# Design review: a minibinder against a bacterial M23 family metallopeptidase

## The starting design and how it sits

The starting design is a helical minibinder of 67 residues that lays its second helix across the target, a bacterial M23 family metallopeptidase. The structures and binding effects described here are all computed, and none has been measured.

Target sequence: QLHTGQDIANSCGSPIYAAHAGTVIYAGWYSDLGNYIQIREDDGTVTGYGHIIDGGILVSIGQHVGPGQNIAKIGSTGGSTGCHLHFQVWVNGSLTDPVPFMRDRGVTLGS

Starting design: SRTFLERAAENGDYGNAFIYLTMIAIYLEQGRDDEAERVFERYVEILEREGNEELLREFRREYERMR

The middle of the interface is mostly hydrophobic. Binder Phe18 rests against target Gln6, Pro98 and Met102, and binder Ile19 against target Ile8 and Phe87. Binder Thr22 and Ala25 also meet target Met102. Further along helix 2, binder Met23 lies on target Ala19, His20 and Thr47, and binder Ile26 on target Val91 and Phe101.

Polar contacts border this patch. Binder Tyr20 hydrogen-bonds to the backbone of target Ala18, and binder Tyr27 to target Glu41. Salt bridges join binder Glu29 to target Arg105, and binder Arg32 to target Glu41 and Asp43. Helix 3 covers target Tyr17 and Pro67, while helices 1 and 4 reach the target's C-terminal tail at Leu109 and Gly106, respectively.

## Helix 2 and its flanking contacts

Think of glutamate 29 to tyrosine as a predicted downgrade to binding. Binder Glu29, late in helix 2, pairs its negative charge with target Arg105. Tyrosine cannot make that salt bridge, which may be the cost, although the mutant's pose is too uncertain to show where the ring goes. The starting sequence remains the working design.

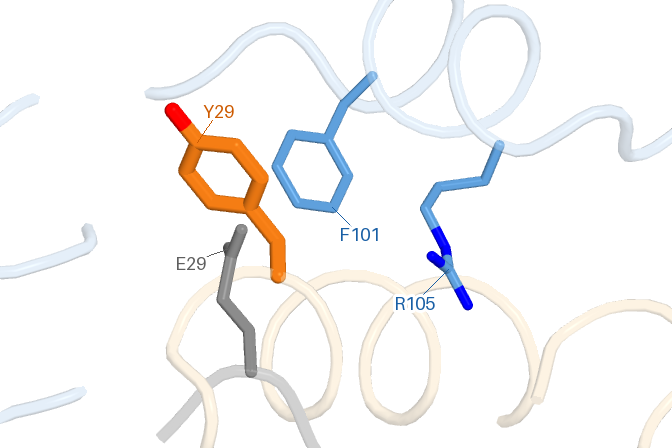
Glutamate 29 to tyrosine near target Phe101 and Arg105, with the old side chain in gray, the new one in orange and the target's residues in blue. In every panel, a dashed line is a polar contact in that particular model; the text goes by what most predictions agree on, which may be fewer bonds.

Asparagine 16 to glutamate in the binder is predicted to weaken binding to the target greatly. Binder Asn16, on helix 2, only grazes target Ile8 and Asn10, so there is little contact to lose. The mutant cannot be placed reliably, but a plausible explanation is that a carboxylate here gives up water without finding a partner. The mutation is dropped.

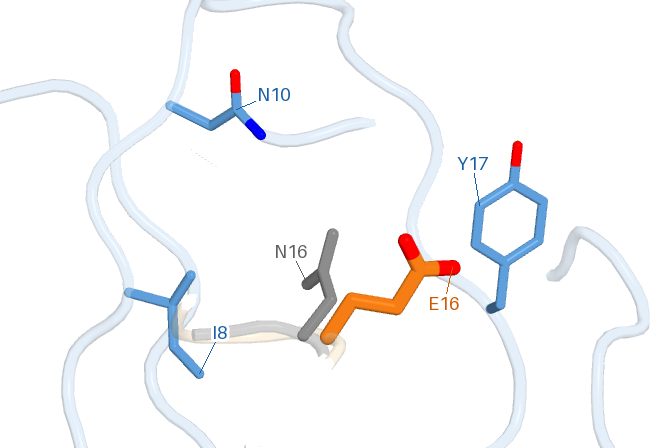
Asparagine 16 to glutamate, overlaid on the earlier design's pose, with target Ile8, Asn10 and Tyr17.

With threonine 22 to tryptophan and arginine 42 to tryptophan, the binder is modelled as likely looser than the working design. Binder Thr22 sits against target Met102 in the middle of the interface, and binder Arg42, on helix 3, against target Pro67. No dependable pose emerges for the pair. An indole may be too large for the space a threonine fills, but either mutation could be responsible, and neither is kept.

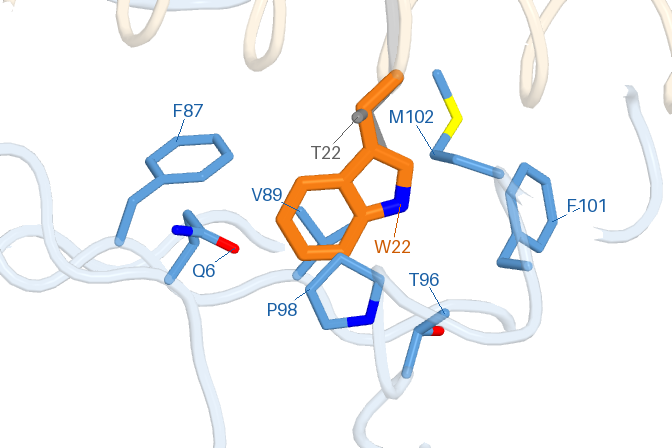
Threonine 22 to tryptophan among target residues including Phe87, Pro98, Phe101 and Met102.

Think of glutamate 29 to asparagine with arginine 65 to lysine as a large downgrade to predicted binding. In the working design, binder Arg65 on helix 4 touches target Gly106 and hydrogen-bonds to its backbone. The new contacts are uncertain. Asparagine, like tyrosine, removes the charge facing target Arg105, which fits a useful salt bridge there, though the lysine may share the blame. Both are set aside.

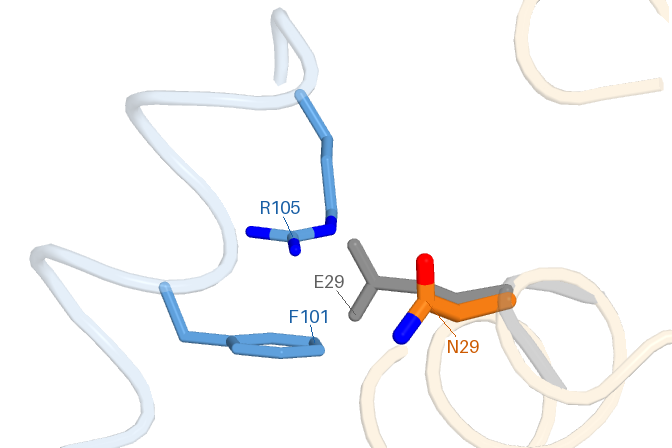
Glutamate 29 to asparagine, superposed on the earlier design's pose, beside target Phe101 and Arg105.

Tyrosine 20 to arginine and tyrosine 27 to serine in the binder are together expected to weaken binding sharply. Binder Tyr20 bonds to the backbone of target Ala18, while binder Tyr27 lies against target His20 and Glu41 and bonds to the latter. The mutant has no trustworthy pose. Losing both rings probably strips packing from one edge of helix 2, but their shares cannot be separated. Both tyrosines stay.

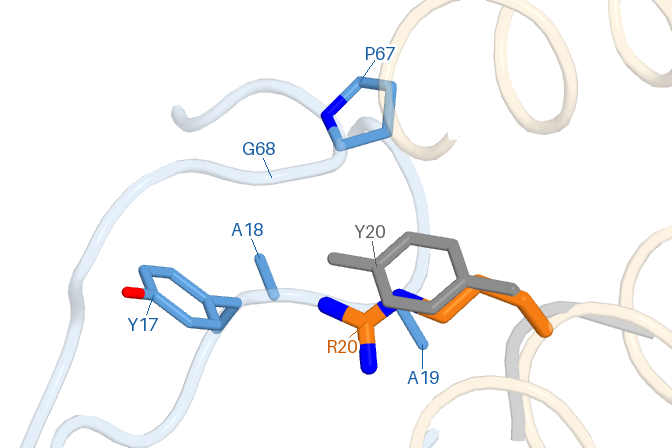
Tyrosine 20 to arginine, set on the earlier design's pose, with target Tyr17, Ala18, Ala19, Pro67 and Gly68.

With tyrosine 20 to aspartate and isoleucine 26 to phenylalanine, the prediction is a looser binder than the working design. Binder Ile26 fits against target Val91 and Phe101, where a phenyl ring could be crowded. A short, charged aspartate is also an unlikely stand-in for the tyrosine that reaches target Ala18. Without a reliable pose, both explanations are conjecture, and the pair is dropped.

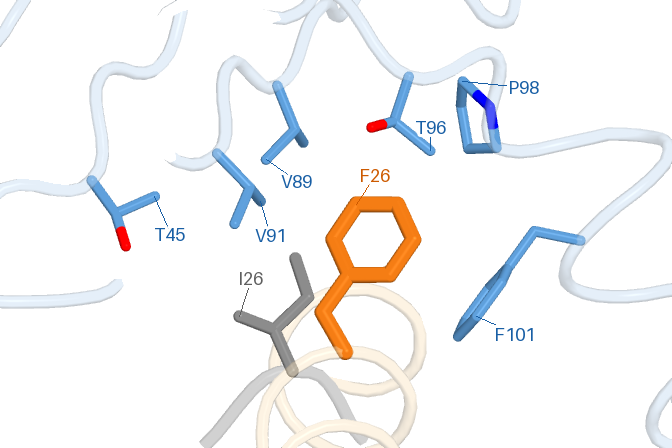
Isoleucine 26 to phenylalanine among target residues including Thr45, Val89, Val91 and Phe101.

Think of asparagine 16 to aspartate as a large computed downgrade to binding. Aspartate has nearly the shape of the asparagine that brushes target Ile8 and Asn10, so bulk is an unlikely cause. The mutant's placement is unresolved, but two acids faring alike suggests that negative charge is unwelcome here. Binder Asn16 is retained.

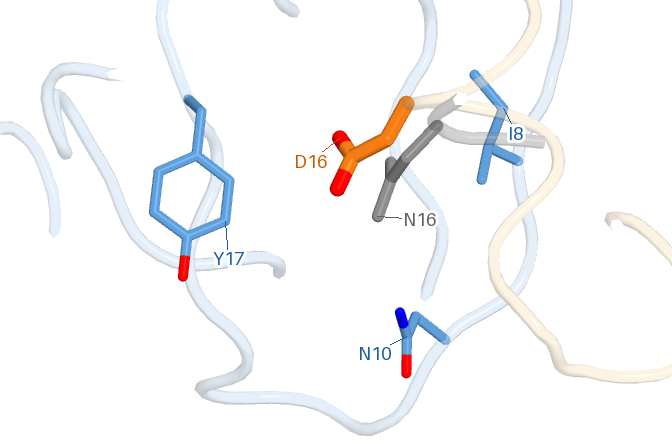
Asparagine 16 to aspartate, overlaid on the earlier design's pose, near target Ile8, Asn10 and Tyr17.

## Helices 3 and 4 at the rim

Valine 39 to tryptophan in the binder is predicted to weaken binding to the target. On helix 3, the valine touches target Pro67, whereas the indole lies on target Ala19 and His20. Elsewhere, binder Tyr14 replaces binder Ile19 against target Ile8, and binder Asn16 gains hydrogen bonds to the backbone of target Pro15 and Tyr17. These exchanges do not clearly explain the loss, and the valine stays.

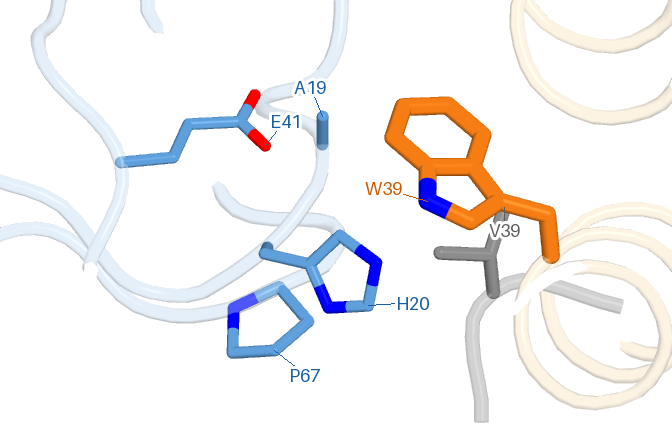
Valine 39 to tryptophan with target Ala19, His20, Glu41 and Pro67.

With glutamate 62 to tyrosine, the binder is modelled as likely tighter than the working design. Binder Glu62, on helix 4, scarcely reaches target Gly106 and Val107. The tyrosine rests on target Val107 and hydrogen-bonds to the backbone of target Gly106 and Thr108, so the gain may come from engaging the tail with a side chain that can donate a hydrogen bond.

The shifts at binder Tyr14, Asn16 and Ile19 seen in the previous mutant recur, making them a poor explanation by themselves. Binder Thr22 and Tyr27 also lose their packing against target Met102 and Glu41, respectively. This mutant becomes the working design.

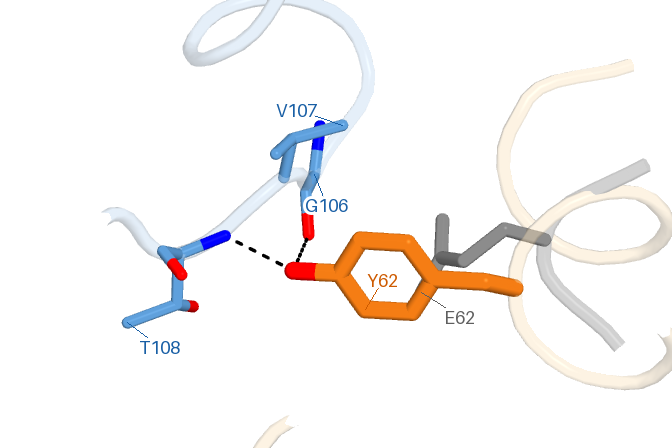
Glutamate 62 to tyrosine beside target Gly106, Val107 and Thr108.

Think of arginine 49 to tyrosine as a downgrade to predicted binding. Binder Arg49, on helix 3, skims target Tyr17, and its replacement finds no lasting contact. Among other shifts, binder Thr22 regains target Met102, while binder Tyr14 and Ile19 lose target Ile8 and Ile16, respectively. The mixed changes offer no clear cause, and the arginine is kept.

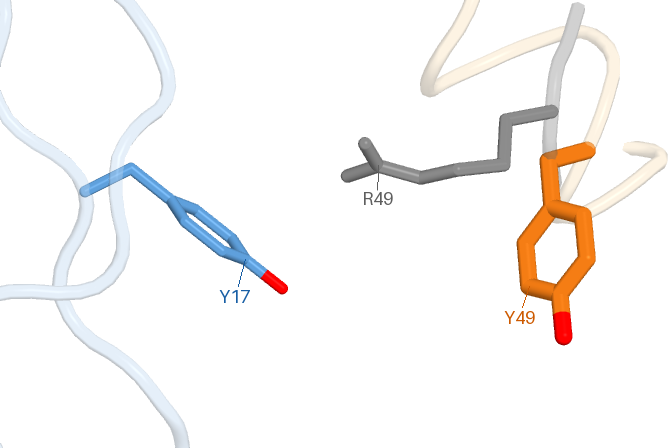
Arginine 49 to tyrosine next to target Tyr17.

## The central helix and the target's tail

Asparagine 16 to leucine in the binder is predicted to leave binding about as it is. In the working design, binder Asn16 now lies against target Tyr17 and bonds to the backbone of target Pro15 and Tyr17. Leucine trades this for contact with target Ile8, which binder Ile19 also regains, while binder Leu5 loses target Leu109. Hydrophobic packing may offset the missing bonds, and tolerance of a neutral replacement again implicates charge in the acidic mutants. The leucine is not adopted.

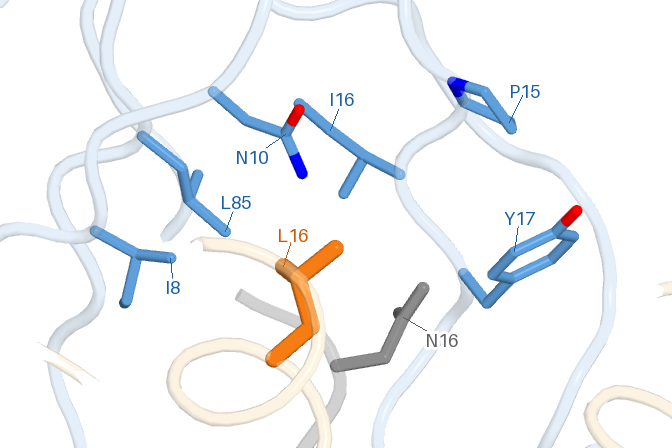
Asparagine 16 to leucine with target Ile8, Asn10, Pro15, Ile16, Tyr17 and Leu85.

With isoleucine 19 to glutamate and tyrosine 62 to tryptophan, the binder is expected to be far looser than the working design. Binder Ile19 nestles among target Ile16, Tyr49, Leu85 and Phe87, a nonpolar setting where burying a charge should be costly. Tryptophan also lacks the hydroxyl that binder Tyr62 offers the target's tail. The mutant yields no credible pose and neither mutation is tested alone, so the cause stays open. Both are discarded.

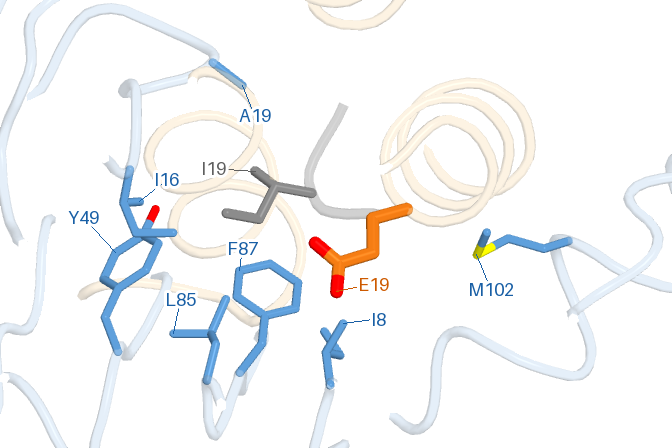
Isoleucine 19 to glutamate, placed on the earlier design's pose, among target residues including Ile16, Tyr49, Leu85 and Phe87.

Think of glycine 12 to serine with tyrosine 20 to phenylalanine as a predicted upgrade to binding. Early in helix 2, binder Gly12 lightly touches target Asn10 and Ser14, and the serine is similarly marginal at target Ser14 and Ile74. Binder Phe20 keeps the ring against target Tyr17, Ala18 and Ala19 but gives up the backbone hydrogen bond, which therefore appears dispensable.

Elsewhere, binder Tyr27 and Ile46 gain packing against target Glu41 and Gly68, respectively, binder Phe18 loses target Phe87, and binder Glu35 approaches the like charge of target Glu41. Neither mutation can be credited alone, and both enter the working design.

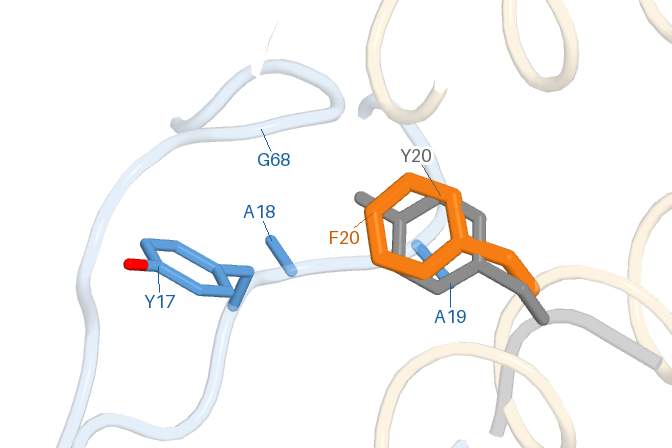
Tyrosine 20 to phenylalanine with target Tyr17, Ala18, Ala19 and Gly68.

Isoleucine 26 to valine in the binder leaves computed binding essentially unchanged. One carbon smaller, valine still meets target Phe101 but no longer reaches target Val91, suggesting that the latter contact adds little. The working design keeps isoleucine.

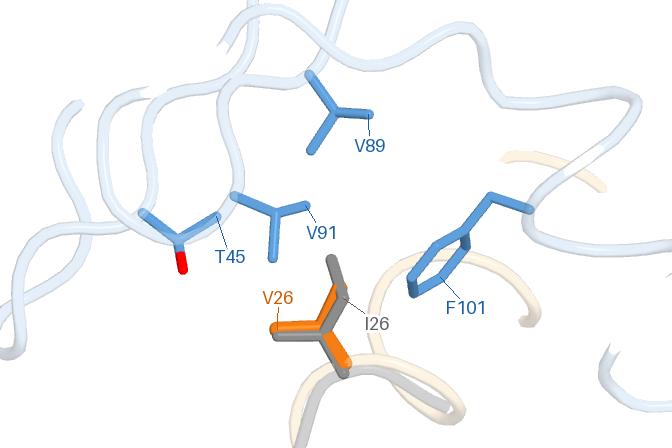
Isoleucine 26 to valine near target Thr45, Val89, Val91 and Phe101.

With tyrosine 62 to lysine, the prediction is a tighter binder than the working design. By this stage, binder Tyr62 rests on target Val107 and bonds to the backbone of target Leu109. Lysine gives up that packing and bonds to the backbone of target Thr108. Binder Leu5 gains a backbone-to-backbone hydrogen bond with target Leu109 and binder Tyr43 meets target Tyr17, while binder Ala25 leaves target Met102.

Tyrosine and lysine can both donate a hydrogen bond, unlike the original glutamate, and the flexible lysine may let the tail settle more comfortably. The lysine is carried forward.

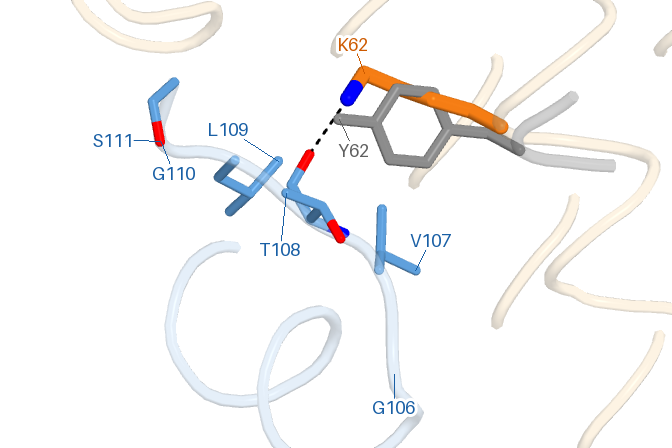
Tyrosine 62 to lysine alongside the target's tail, from Gly106 to Ser111.

## The surface around target Tyr17, Glu41 and Asp43

Think of phenylalanine 20 to leucine with arginine 49 to glutamine as a large downgrade to modelled binding. Binder Phe20 covers target Tyr17, Ala18 and Ala19, and binder Arg49 just reaches target Tyr17, but neither replacement holds a steady contact. The pose shifts: binder Leu5 and Asn16 come away from target Val99 and Ile16, respectively, and binder Ala8 loses its backbone bond to target Ala9. The missing ring is a plausible cause, yet replacing binder Arg49 alone with tyrosine also carries a predicted cost, so both may contribute. Neither is kept.

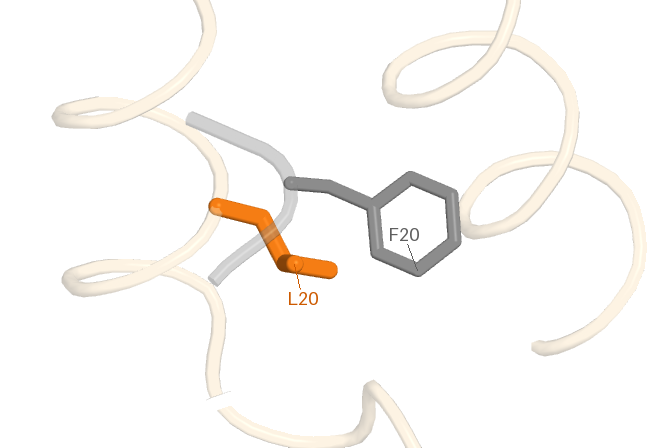
Phenylalanine 20 to leucine, with the old binder overlaid on the new pose and no target residue near enough to draw.

Arginine 32 to lysine in the binder is expected to leave binding to the target much as it is. From the loop after helix 2, binder Arg32 forms salt bridges with target Glu41 and Asp43, whereas lysine pairs only with the latter. Binder Val39 regains target Pro67, and binder Glu35 no longer sits close to target Glu41, which may offset the lost bridge. The arginine remains.

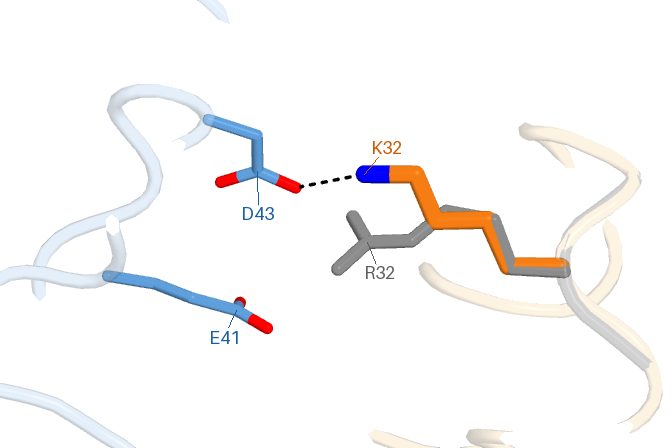
Arginine 32 to lysine with target Glu41 and Asp43.

## The whole interface

The best design carries glycine 12 to serine, tyrosine 20 to phenylalanine and glutamate 62 to lysine, the last reached by way of tyrosine. It is predicted to bind far better than the starting design, and its interface is modelled with confidence.

Final design: SRTFLERAAENSDYGNAFIFLTMIAIYLEQGRDDEAERVFERYVEILEREGNEELLREFRRKYERMR

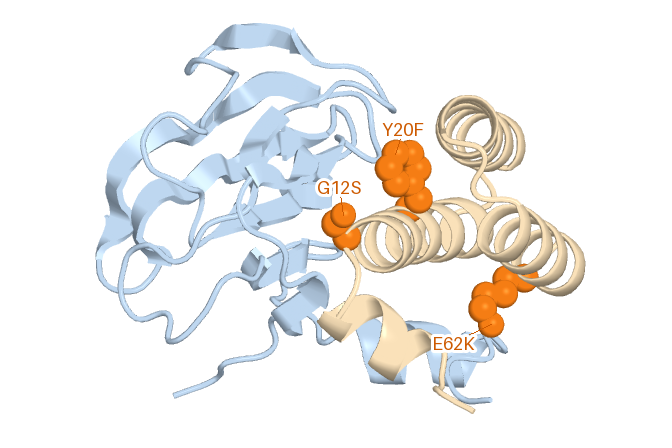
The final complex, with the target in pale blue, the binder in pale orange and the side chains that differ from the start as orange spheres.

## What this target wants from a binder

The predictions favor a helix with a largely hydrophobic face, here binder Phe18, Ile19, Thr22, Met23 and Ile26, laid over target Ile8, Ala19, Phe87, Pro98, Phe101 and Met102. The case for binder Phe18 and Met23 rests on contacts alone, since neither is mutated. Binder position 26 accepts isoleucine or valine, and position 20 appears to want an aromatic ring against target Tyr17 through Ala19, with no need for a hydroxyl.

Around that core, they favor an acid at binder position 29 facing target Arg105, and arginine or lysine at binder position 32 facing target Asp43. Binder position 62 does best with a hydrogen-bond donor for the backbone of the target's tail, with lysine ahead of tyrosine. Binder position 16 takes a neutral side chain, either asparagine or leucine.

The clearest thing to avoid is negative charge at binder position 16. Tyrosine at binder position 29 or 49 and tryptophan at 39 also lower predicted binding. More tentatively, because the evidence comes from paired mutations, the predictions argue against a charge at binder position 19, large aromatics at 22, 26 or 42, and loss of the rings at 20 and 27.